# Designing a Nanobody Against an AlpA Family Phage Regulatory Protein

Target, an AlpA family phage regulatory protein from Halieaceae: MKNIQNSHASPGKSSELPAFISIKQLQAMLGGKSRSTINRWRNDGHLPPPIQIGANTVVWPLEEILQWRDSLIHGGA

Starting design, a nanobody: QVQLQESGGGLVQAGGSLRLSCAASGHTSRIRAMGWFRQAPGKEREFVGAIRWRDGSTSYADSVKDRFTISRDNAKNTVYLEMNNLKPEDTAVYYCAASRLIYKYLDRERFYNYWGQGTQVTVSS

Folding the sequences together gives this model.
């Protein structure tokens, strides 16, 4: 399995960074942005799409969020 | 509400070149990027390359880097895939896709909102 799996232990160090993050974690990463702001960004294409893991539960692959954040830092439009 | 139409596929000998086109029509104002994917028989569809609509920046899968070039004609909402030095392993159905994401790294299928029907490329040895 690739380095994005989050439920199986790997030998060596556990990462302090989860492979997938929740909307609460995403809000924290973005300085406490509201859920409505996050949802608007999802719908407008400003945010990488989440993965649905349950009926009302979505998560984001952390690597995609970090790449997206980096694109904003480097002068994304 | 966006339609993508690929063209330019066909049979070509190894070492040859081919140019694919993809025209976008319909409600194209939300398109921010376009990409190419391919699917060989019995394999999962894989990323080939993408171009951001606004600044023209491109990215490519390692397997095609330096052989394939993506370009666009903004006036026609059309992107091209120039394929050079083709190899038999490039044989696949090639799909054009369009994304509404304002995002630099567009190498996953789930980032794309609209898909073309595909065009066959066959590279004979």
């Amino acid at each position: 399995m690739k380095n994005i799996q989050n439920s199986h232990a790997s030998p060596g160090k556990s990462s302090e960074l989860p492979a997938f993050i929740s909307i609460k974690q995403l809000q924290a990463m973005l300085g406490g942005k509201s859920r409505s702001t996050i949802n608007r960004w999802r719908n407008d294409g400003h945010l990488p799409p989440p993965i649905q893991i349950g009926a009302n539960t979505v998560v984001w692959p952390l690597e995609e969020i970090l790449q997206w954040r980096d694109s904003l830092i480097h002068g994304g439009a | 509400q966006v339609q993508l139409q690929e063209s330019g596929g066909g049979l070509v000998q190894a070492g040859g070149s081919l140019r694919l086109s993809c025209a976008a029509s319909g409600h194209t104002s939300r398109i921010r990027a376009m990409g190419w994917f391919r699917q060989a028989p019995g394999k999962e569809r894989e990323f080939v390359g993408a171009i951001r609509w606004r600044d023209g920046s491109t990215s490519y899968a390692d397997s095609v880097k330096d052989r394939f070039t993506i370009s666009r004609d903004n006036a026609k909402n059309t992107v091209y895939l120039e394929m050079n030095n083709l190899k038999p392993e490039d044989t696949a159905v090639y799909y054009c896709a369009a994304s509404r994401l304002i995002y630099k790294y567009l190498d996953r299928e789930r980032f794309y909102n609209y898909w073309g029907q595909g065009t066959q490329v066959t590279v004979s040895s």

Residues were numbered sequentially along each chain. AlpA family proteins are small DNA-binding regulators of transcription. Everything below, structures and outcomes alike, was computed by a model, not measured in an experiment.

The target site mixed several kinds of surface. Helices supplied Asp44, Glu63, Glu64, Gln67, Trp68 and Ser71, with the two glutamates forming an acidic patch. Loops supplied Gly45, His46, Leu47, the prolines 48 to 50, Pro61 and Ala77, and a strand added Ile51. A binder could therefore meet negative charge, greasy surface and open backbone close together. The starting design had no trustworthy predicted pose.

## 1. Arg54 to Val and Tyr103 to Arg

The mutant's affinity for the target was estimated to be close to that of the best design so far, which stayed the starting design. Position 54 lies in CDR2 and 103 in CDR3. Neither the old nor the new side chains had a reliable placement, so contacts could not explain the result.

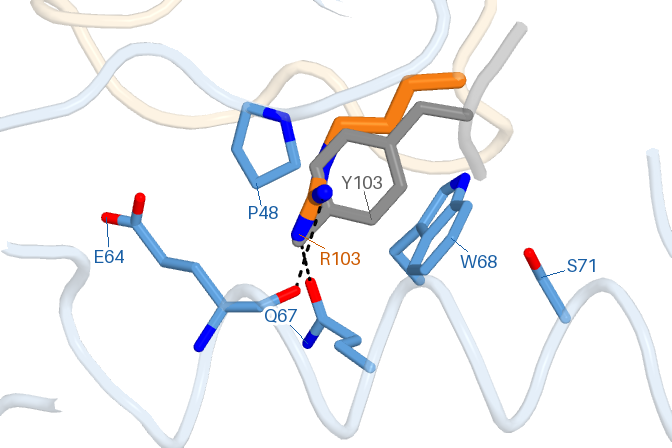
Close-up of Tyr103 to Arg, with the old side chain gray, the new one orange, and target residues Pro48, Glu64, Gln67, Trp68 and Ser71 blue. Here and below, any dashes link polar atoms that lie close in one sampled model; the description keeps to bonds found in a majority of the models.

## 2. Lys104 to Arg and Tyr105 to Gln

Mutant vs. the best design so far: predicted equivalent, so the starting design was kept. Both positions are in CDR3. Lys104 to Arg preserved positive charge, while Tyr105 to Gln gave up an aromatic ring. With no dependable pose before or after, neither change could be tied to a contact.

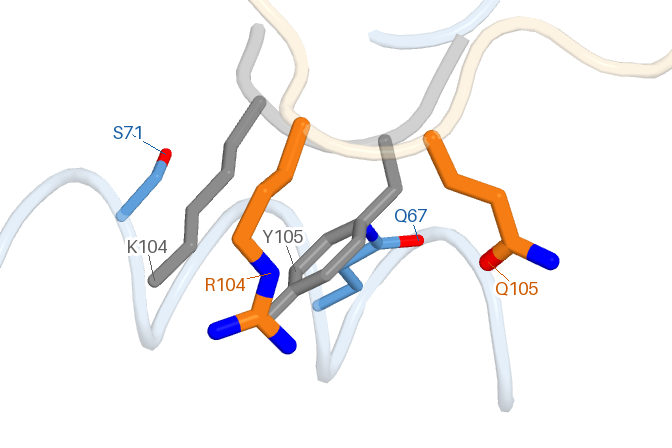
Close-up of Lys104 to Arg and Tyr105 to Gln, with target residues Gln67 and Ser71.

## 3. Arg30 to Asn and Ile102 to Tyr

For binding to the target, this pair was predicted to be inconsequential, and the starting design remained in place. Arg30 is in CDR1 and Ile102 in CDR3. The replacements removed a charge and added a polar ring, but the model still settled on no clear pose.

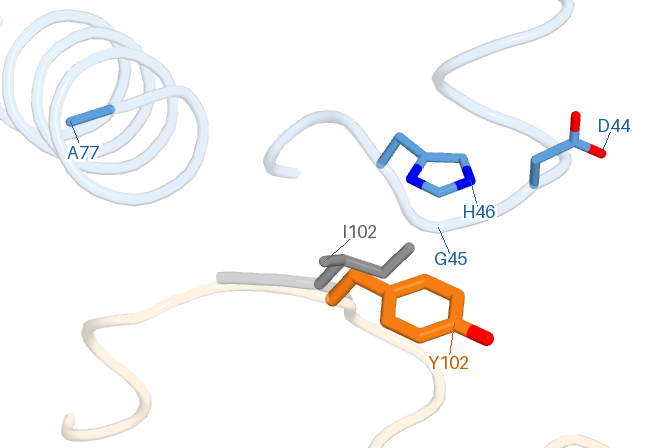
Close-up of Ile102 to Tyr, with target residues Asp44, Gly45, His46 and Ala77.

## 4. Thr58 to Arg and Ile102 to Arg

I'd call this pair a predicted winner for binding the target, and it became the best design so far. A confident pose now appeared. In CDR3, the Arg102 side chain hydrogen-bonded to the backbone of Asp44, its own backbone paired with that of Gly45, and it packed against Gly45 and His46. Arg58, in CDR2, made no steady contact. The likely reason is that arginine can satisfy exposed backbone where isoleucine cannot, though the two replacements were not separated.

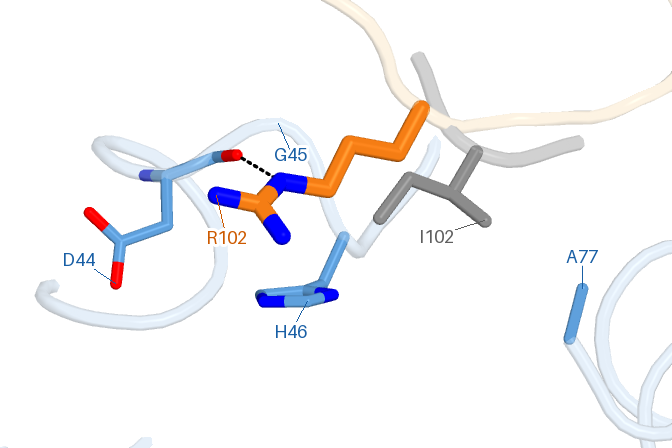
Close-up of Ile102 to Arg, with target residues Asp44, Gly45, His46 and Ala77.

## 5. Arg30 to Ser, Arg100 to Pro and Arg108 to Phe

The mutant's affinity was estimated to be lower than that of the best design so far, which was kept. There, the Arg30 side chain hydrogen-bonded to the backbone of Asn43, Arg100 grazed Asp44 and Gly45, and Arg108 formed salt bridges with Glu63 and Glu64. The mutant had no reliable pose. Losing positive charge opposite the glutamates may have contributed.

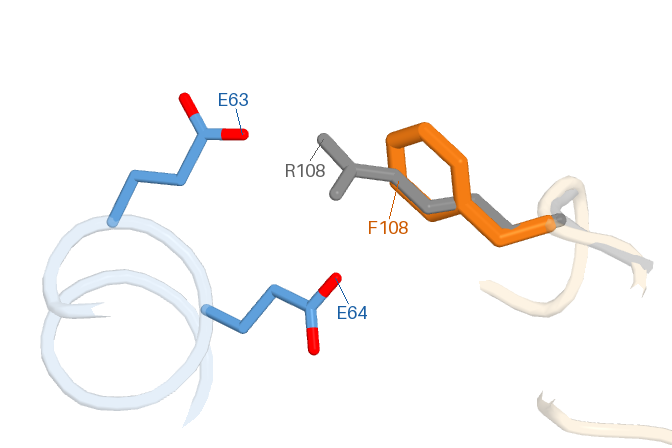
Close-up of Arg108 to Phe, the variant laid onto the earlier design's pose, with target residues Glu63 and Glu64.

## 6. Arg100 to Pro and Arg108 to Phe

Mutant vs. the best design so far: predicted weaker, so it was set aside. This was the previous mutant with Arg30 restored, so the change at 30 was not needed for a loss. Again the pose was lost, and with it the salt bridges of Arg108. The missing charge remained a plausible cause, but Pro100 was still present too.

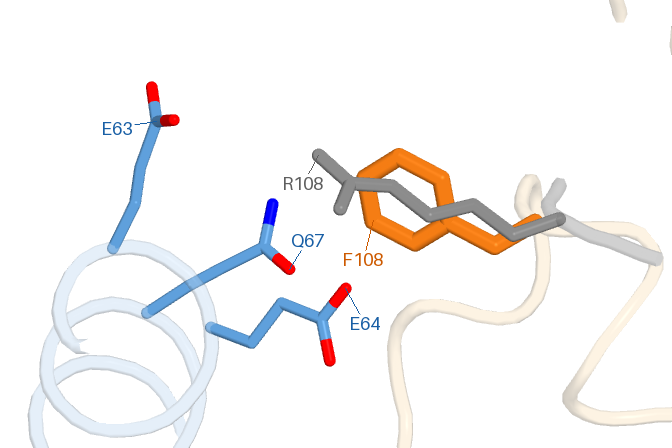
Close-up of Arg108 to Phe, with target residues Glu63, Glu64 and Gln67.

## 7. Arg102 to Phe and Arg110 to His

For binding to the target, this pair was predicted to be very harmful, and the best design so far stood. Arg102 had held the backbone of Asp44 and Gly45. Arg110, also in CDR3, had hydrogen-bonded to the backbone of Pro49, packed on Pro49, Ile51 and Pro61, and formed a salt bridge with Glu64. No dependable pose survived. Phenylalanine lacks the polar group that arginine offered to the backbone, though either replacement could have done the damage.

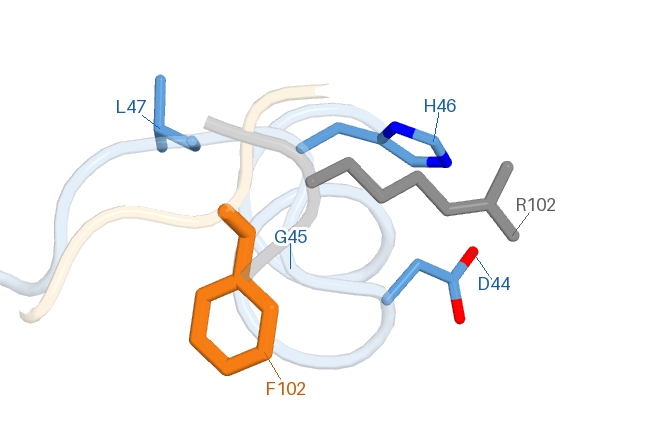
Close-up of Arg102 to Phe, with target residues Asp44, Gly45, His46 and Leu47.

## 8. Leu101 to Val and Arg108 to Gln

I'd call this pair a heavy predicted loser for binding the target; it was not carried forward. Leu101 had packed on Gly45 and Pro49, beside Arg108's salt bridges to the glutamates. Valine is smaller and glutamine is uncharged, so both packing and charge pairing probably suffered. The pose was lost, and the shares could not be divided.

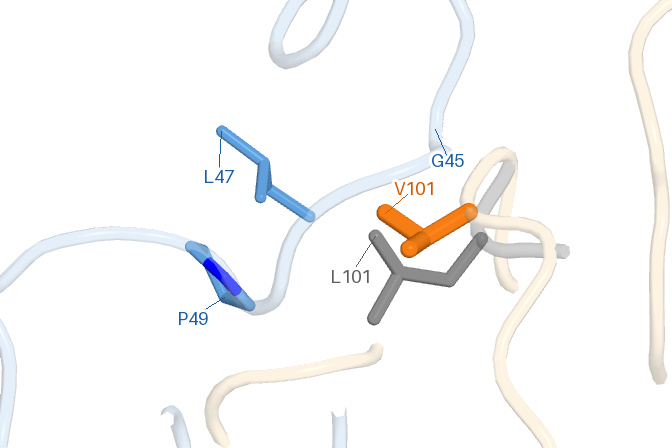
Close-up of Leu101 to Val, the variant laid onto the earlier design's pose, with target residues Gly45, Leu47 and Pro49.

## 9. Arg30 to Ser, Asp107 to Ala and Arg108 to Asn

The mutant's affinity was estimated to be lower than that of the best design so far, which was retained. Asp107 had made no steady contact, while Arg30 had reached the backbone of Asn43 and Arg108 the two glutamates. The new side chains had no trustworthy placement. Asparagine carries no charge to pair with the acidic patch, a likely part of the loss.

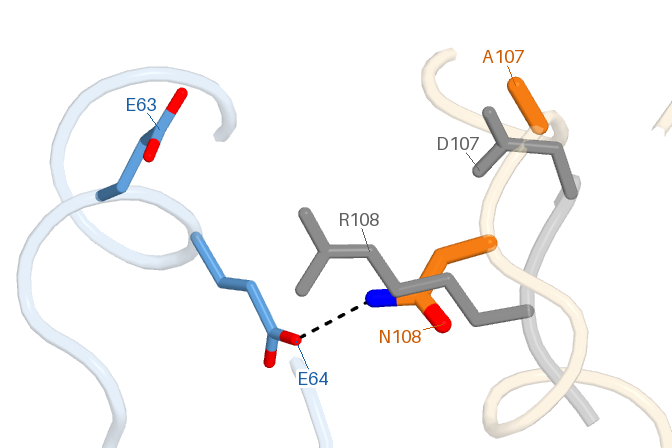
Close-up of Arg108 to Asn and Asp107 to Ala, with target residues Glu63 and Glu64.

## 10. Arg30 to Ser, Arg100 to Lys and Tyr103 to Leu

Mutant vs. the best design so far: predicted weaker, so it was dropped. Here the pose held. The Lys100 side chain gained a hydrogen bond to the backbone of Asp44, but Arg102 lost its own. Tyr103 had packed on Pro48 and Trp68 and hydrogen-bonded to Gln67 and the backbone of Glu64; Leu103 only packed on Gln67 and Trp68. Leucine's lack of an aromatic ring may explain some of the loss.

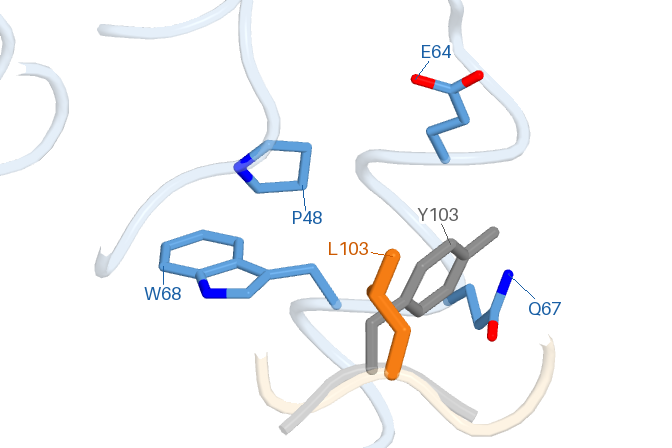
Close-up of Tyr103 to Leu, the old binder laid onto the new pose, with target residues Pro48, Glu64, Gln67 and Trp68.

## 11. Arg30 to Gly, Tyr103 to Gln and Phe111 to Tyr

For binding to the target, this trio was predicted to be harmful, and the best design so far was unchanged. Phe111, in CDR3, had packed on Pro49 and Glu64, near Tyr103's contacts with Pro48 and Trp68. No firm pose remained. Glutamine cannot offer an aromatic face to Trp68, a probable cost, while the effect of Tyr111 stayed unresolved.

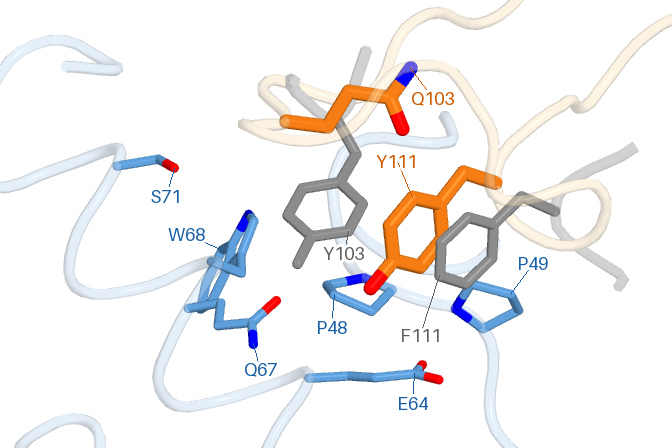
Close-up of Tyr103 to Gln and Phe111 to Tyr, with target residues Pro48, Pro49, Glu64, Gln67, Trp68 and Ser71.

## 12. Arg100 to Pro, Tyr103 to Phe and Phe111 to Trp

I'd call this trio a large predicted winner for binding the target, and it became the best design so far. Phe103 lost the tyrosine's hydrogen bonds but still packed on Pro48 and Trp68. Trp111 packed on Pro48, Pro49, Glu64 and Gln67 and hydrogen-bonded to Glu64. Pro100 merely grazed Asp44 and Gly45, as Arg100 had. Tryptophan's larger, partly polar ring probably helped, but the three were not tested apart.

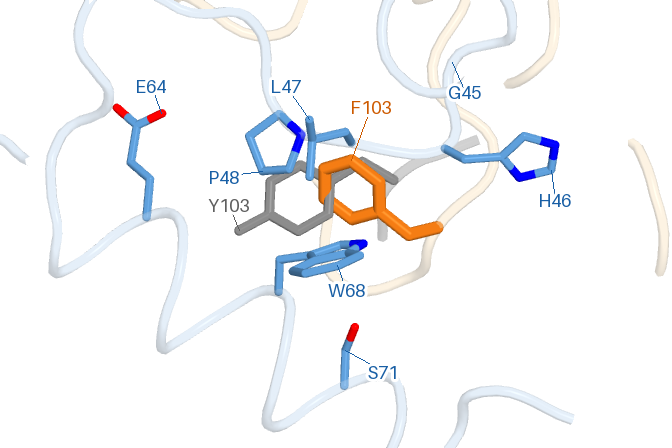
Close-up of Tyr103 to Phe, with target residues Gly45, His46, Leu47, Pro48, Glu64, Trp68 and Ser71.

## 13. Arg108 to Phe and Trp111 to Phe

The mutant's affinity was estimated to be far lower than that of the best design so far, which was kept. Arg108 had bridged to Glu63 and hydrogen-bonded to Gln67, while Trp111 had covered the prolines and Glu64. The pose vanished. Phenylalanine at 111 is smaller and cannot hydrogen-bond through its side chain, which may account for part of the drop.

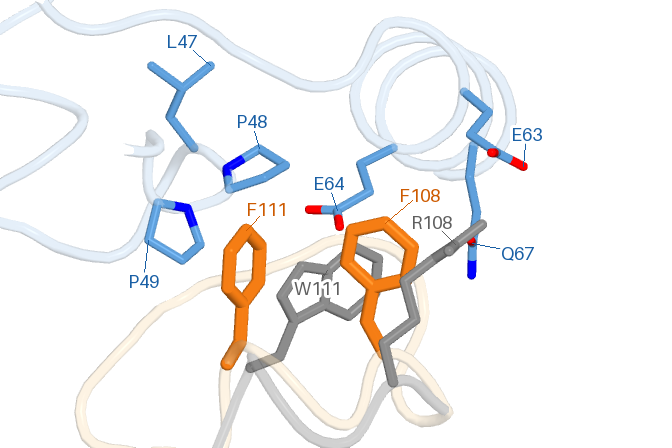
Close-up of Trp111 to Phe and Arg108 to Phe, the variant laid onto the earlier design's pose, with target residues Leu47, Pro48, Pro49, Glu63, Glu64 and Gln67.

## 14. Arg30 to Ser and Arg108 to Phe

Mutant vs. the best design so far: predicted weaker, so it was not adopted. The pose held, and position 30 made no steady contact either way. Phe108 packed on Glu63, Glu64 and Gln67 but gave up the salt bridge and hydrogen bond of Arg108. That lost polar pairing may have outweighed the new packing.

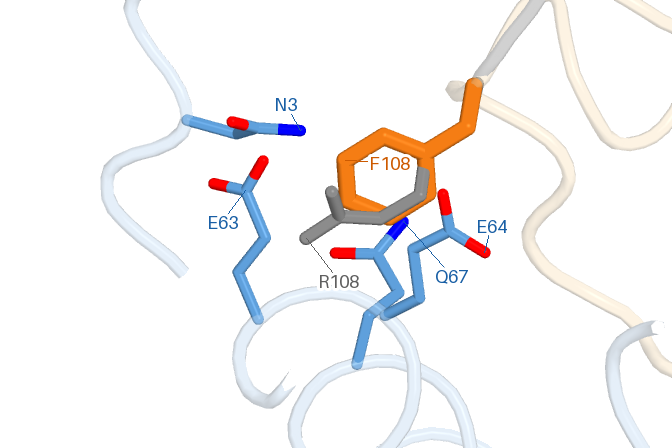
Close-up of Arg108 to Phe, the old binder laid onto the new pose, with target residues Asn3, Glu63, Glu64 and Gln67.

## 15. Arg102 to Pro and Arg110 to Lys

For binding to the target, this pair was predicted to be very harmful, and the best design so far remained. Arg102 had held Asp44 and Gly45 by their backbones; Arg110 had joined the Pro49 backbone to Glu64. No reliable pose was left. Proline lacks both arginine's charged side chain and a free backbone NH, a likely problem at 102. Lys110 kept the charge, but its own effect was not isolated.

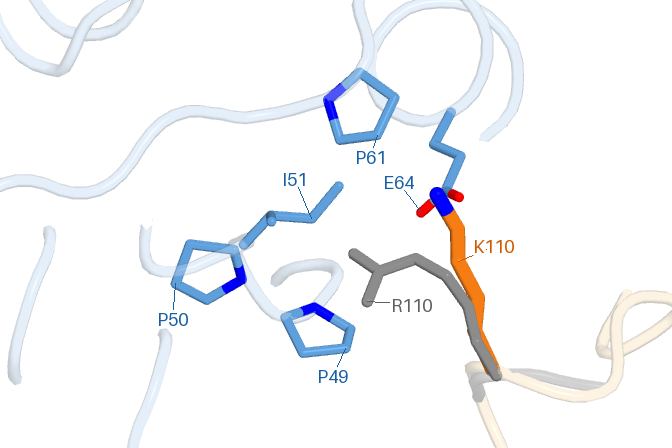
Close-up of Arg110 to Lys, the variant laid onto the earlier design's pose, with target residues Pro49, Pro50, Ile51, Pro61 and Glu64.

## 16. Asp107 to Pro and Arg108 to Phe

I'd call this pair a predicted winner for binding the target, and it became the best design so far. Asp107 had hydrogen-bonded to Gln67, which Pro107 only brushed. Phe108 again packed on Glu63, Glu64 and Gln67 in place of Arg108's salt bridge, while Phe103 gained His46 and Tyr105 gained Gln67. Removing the negative charge of Asp107 near the glutamates may have helped offset the loss of Arg108.

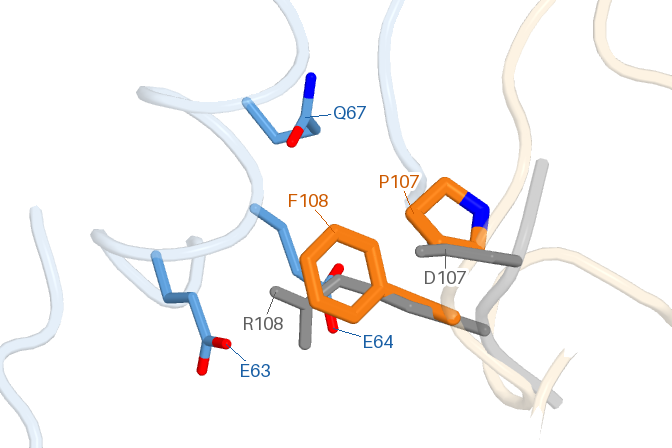
Close-up of Arg108 to Phe and Asp107 to Pro, with target residues Glu63, Glu64 and Gln67.

## 17. Arg102 to Ile, Phe103 to Arg and Trp111 to Phe

The mutant's affinity was estimated to be far lower than that of the best design so far, which stayed in place. Three contact residues changed at once: Arg102 on Asp44, Gly45 and His46; Phe103 on His46, Leu47, Pro48 and Trp68; and Trp111 on Pro48, Pro49 and Glu64. The pose was lost. Putting a charge where a greasy ring had sat was probably one cause among several.

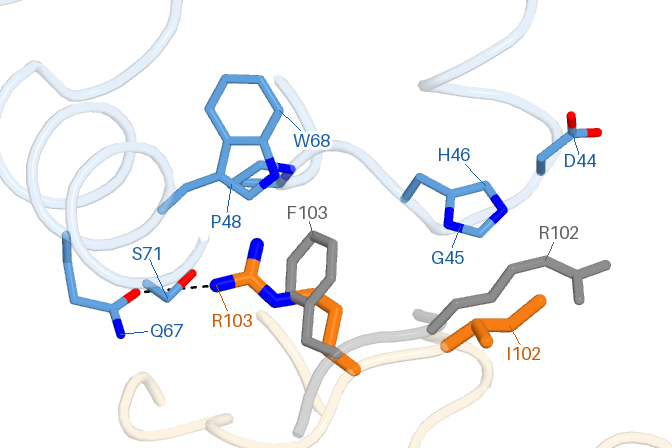
Close-up of Phe103 to Arg and Arg102 to Ile, with target residues Asp44, Gly45, His46, Pro48, Gln67, Trp68 and Ser71.

## 18. Pro100 to Arg and Phe103 to Asn

Mutant vs. the best design so far: predicted far weaker, so it was rejected. Position 100 only skimmed Gly45 with either residue. Asn103 exchanged Phe103's packing on His46, Leu47, Pro48 and Trp68 for a hydrogen bond to Ser71. Asparagine is small and polar, so it probably could not replace that greasy contact.

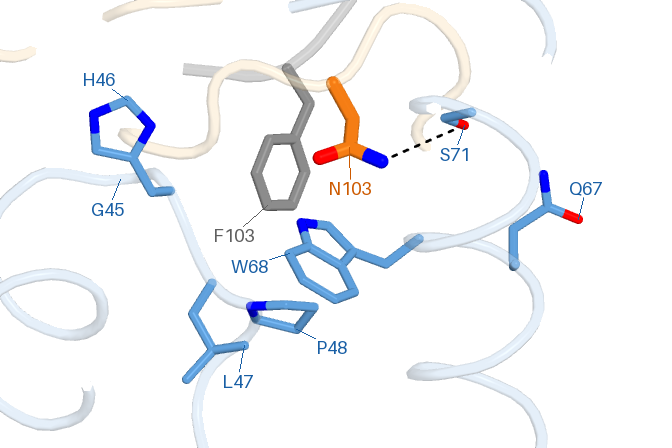
Close-up of Phe103 to Asn, with target residues Gly45, His46, Leu47, Pro48, Gln67, Trp68 and Ser71.

## The final design

The best design overall was the one from trial 16, predicted to bind far more strongly than the start, with a confident modelled interface.

Final design: QVQLQESGGGLVQAGGSLRLSCAASGHTSRIRAMGWFRQAPGKEREFVGAIRWRDGSRSYADSVKDRFTISRDNAKNTVYLEMNNLKPEDTAVYYCAASPLRFKYLPFERWYNYWGQGTQVTVSS

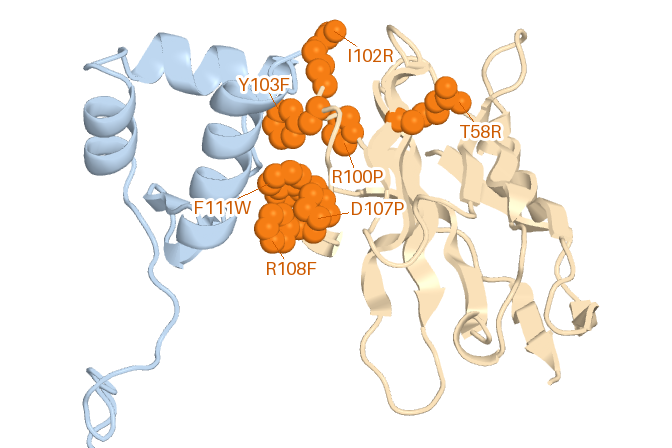
The whole final complex, with the target pale blue, the binder pale orange, and the side chains that differ from the start shown as orange spheres.

## What this target wants from a binder

The predictions favored a CDR3-centered interface. At 102 they favored arginine, whose side chain reached the Asp44 backbone while its own backbone paired with Gly45. Phe, Pro and Ile there all appeared in much weaker mutants, though always with other changes. Arginine was also favored at 110, linking Glu64 to the Pro49 backbone; His and Lys fared badly, again in company.

Position 103 wanted an aromatic ring against Pro48 and Trp68. Tyr and Phe both served, while Leu, Gln, Arg and Asn came with losses. Position 111 favored tryptophan over the prolines and Glu64, and going back to Phe accompanied large losses. Leu101 packed on Gly45 and Pro49, and shortening it to Val looked risky.

Position 108 depended on context. Arg paired with the glutamates, and replacing it with Gln, Asn or Phe accompanied losses until Phe108 arrived together with Pro107. That pair is best treated as a unit. Tyr105 packed on Gln67, and Arg52 in CDR2 hydrogen-bonded to the Ala77 backbone, but neither was tested within a confident pose. Positions 30 and 100 touched the target lightly, and their separate effects remained unclear.

The main things to avoid, on these predictions, were removing the arginines at 102 and 110 and putting polar or charged side chains at 103.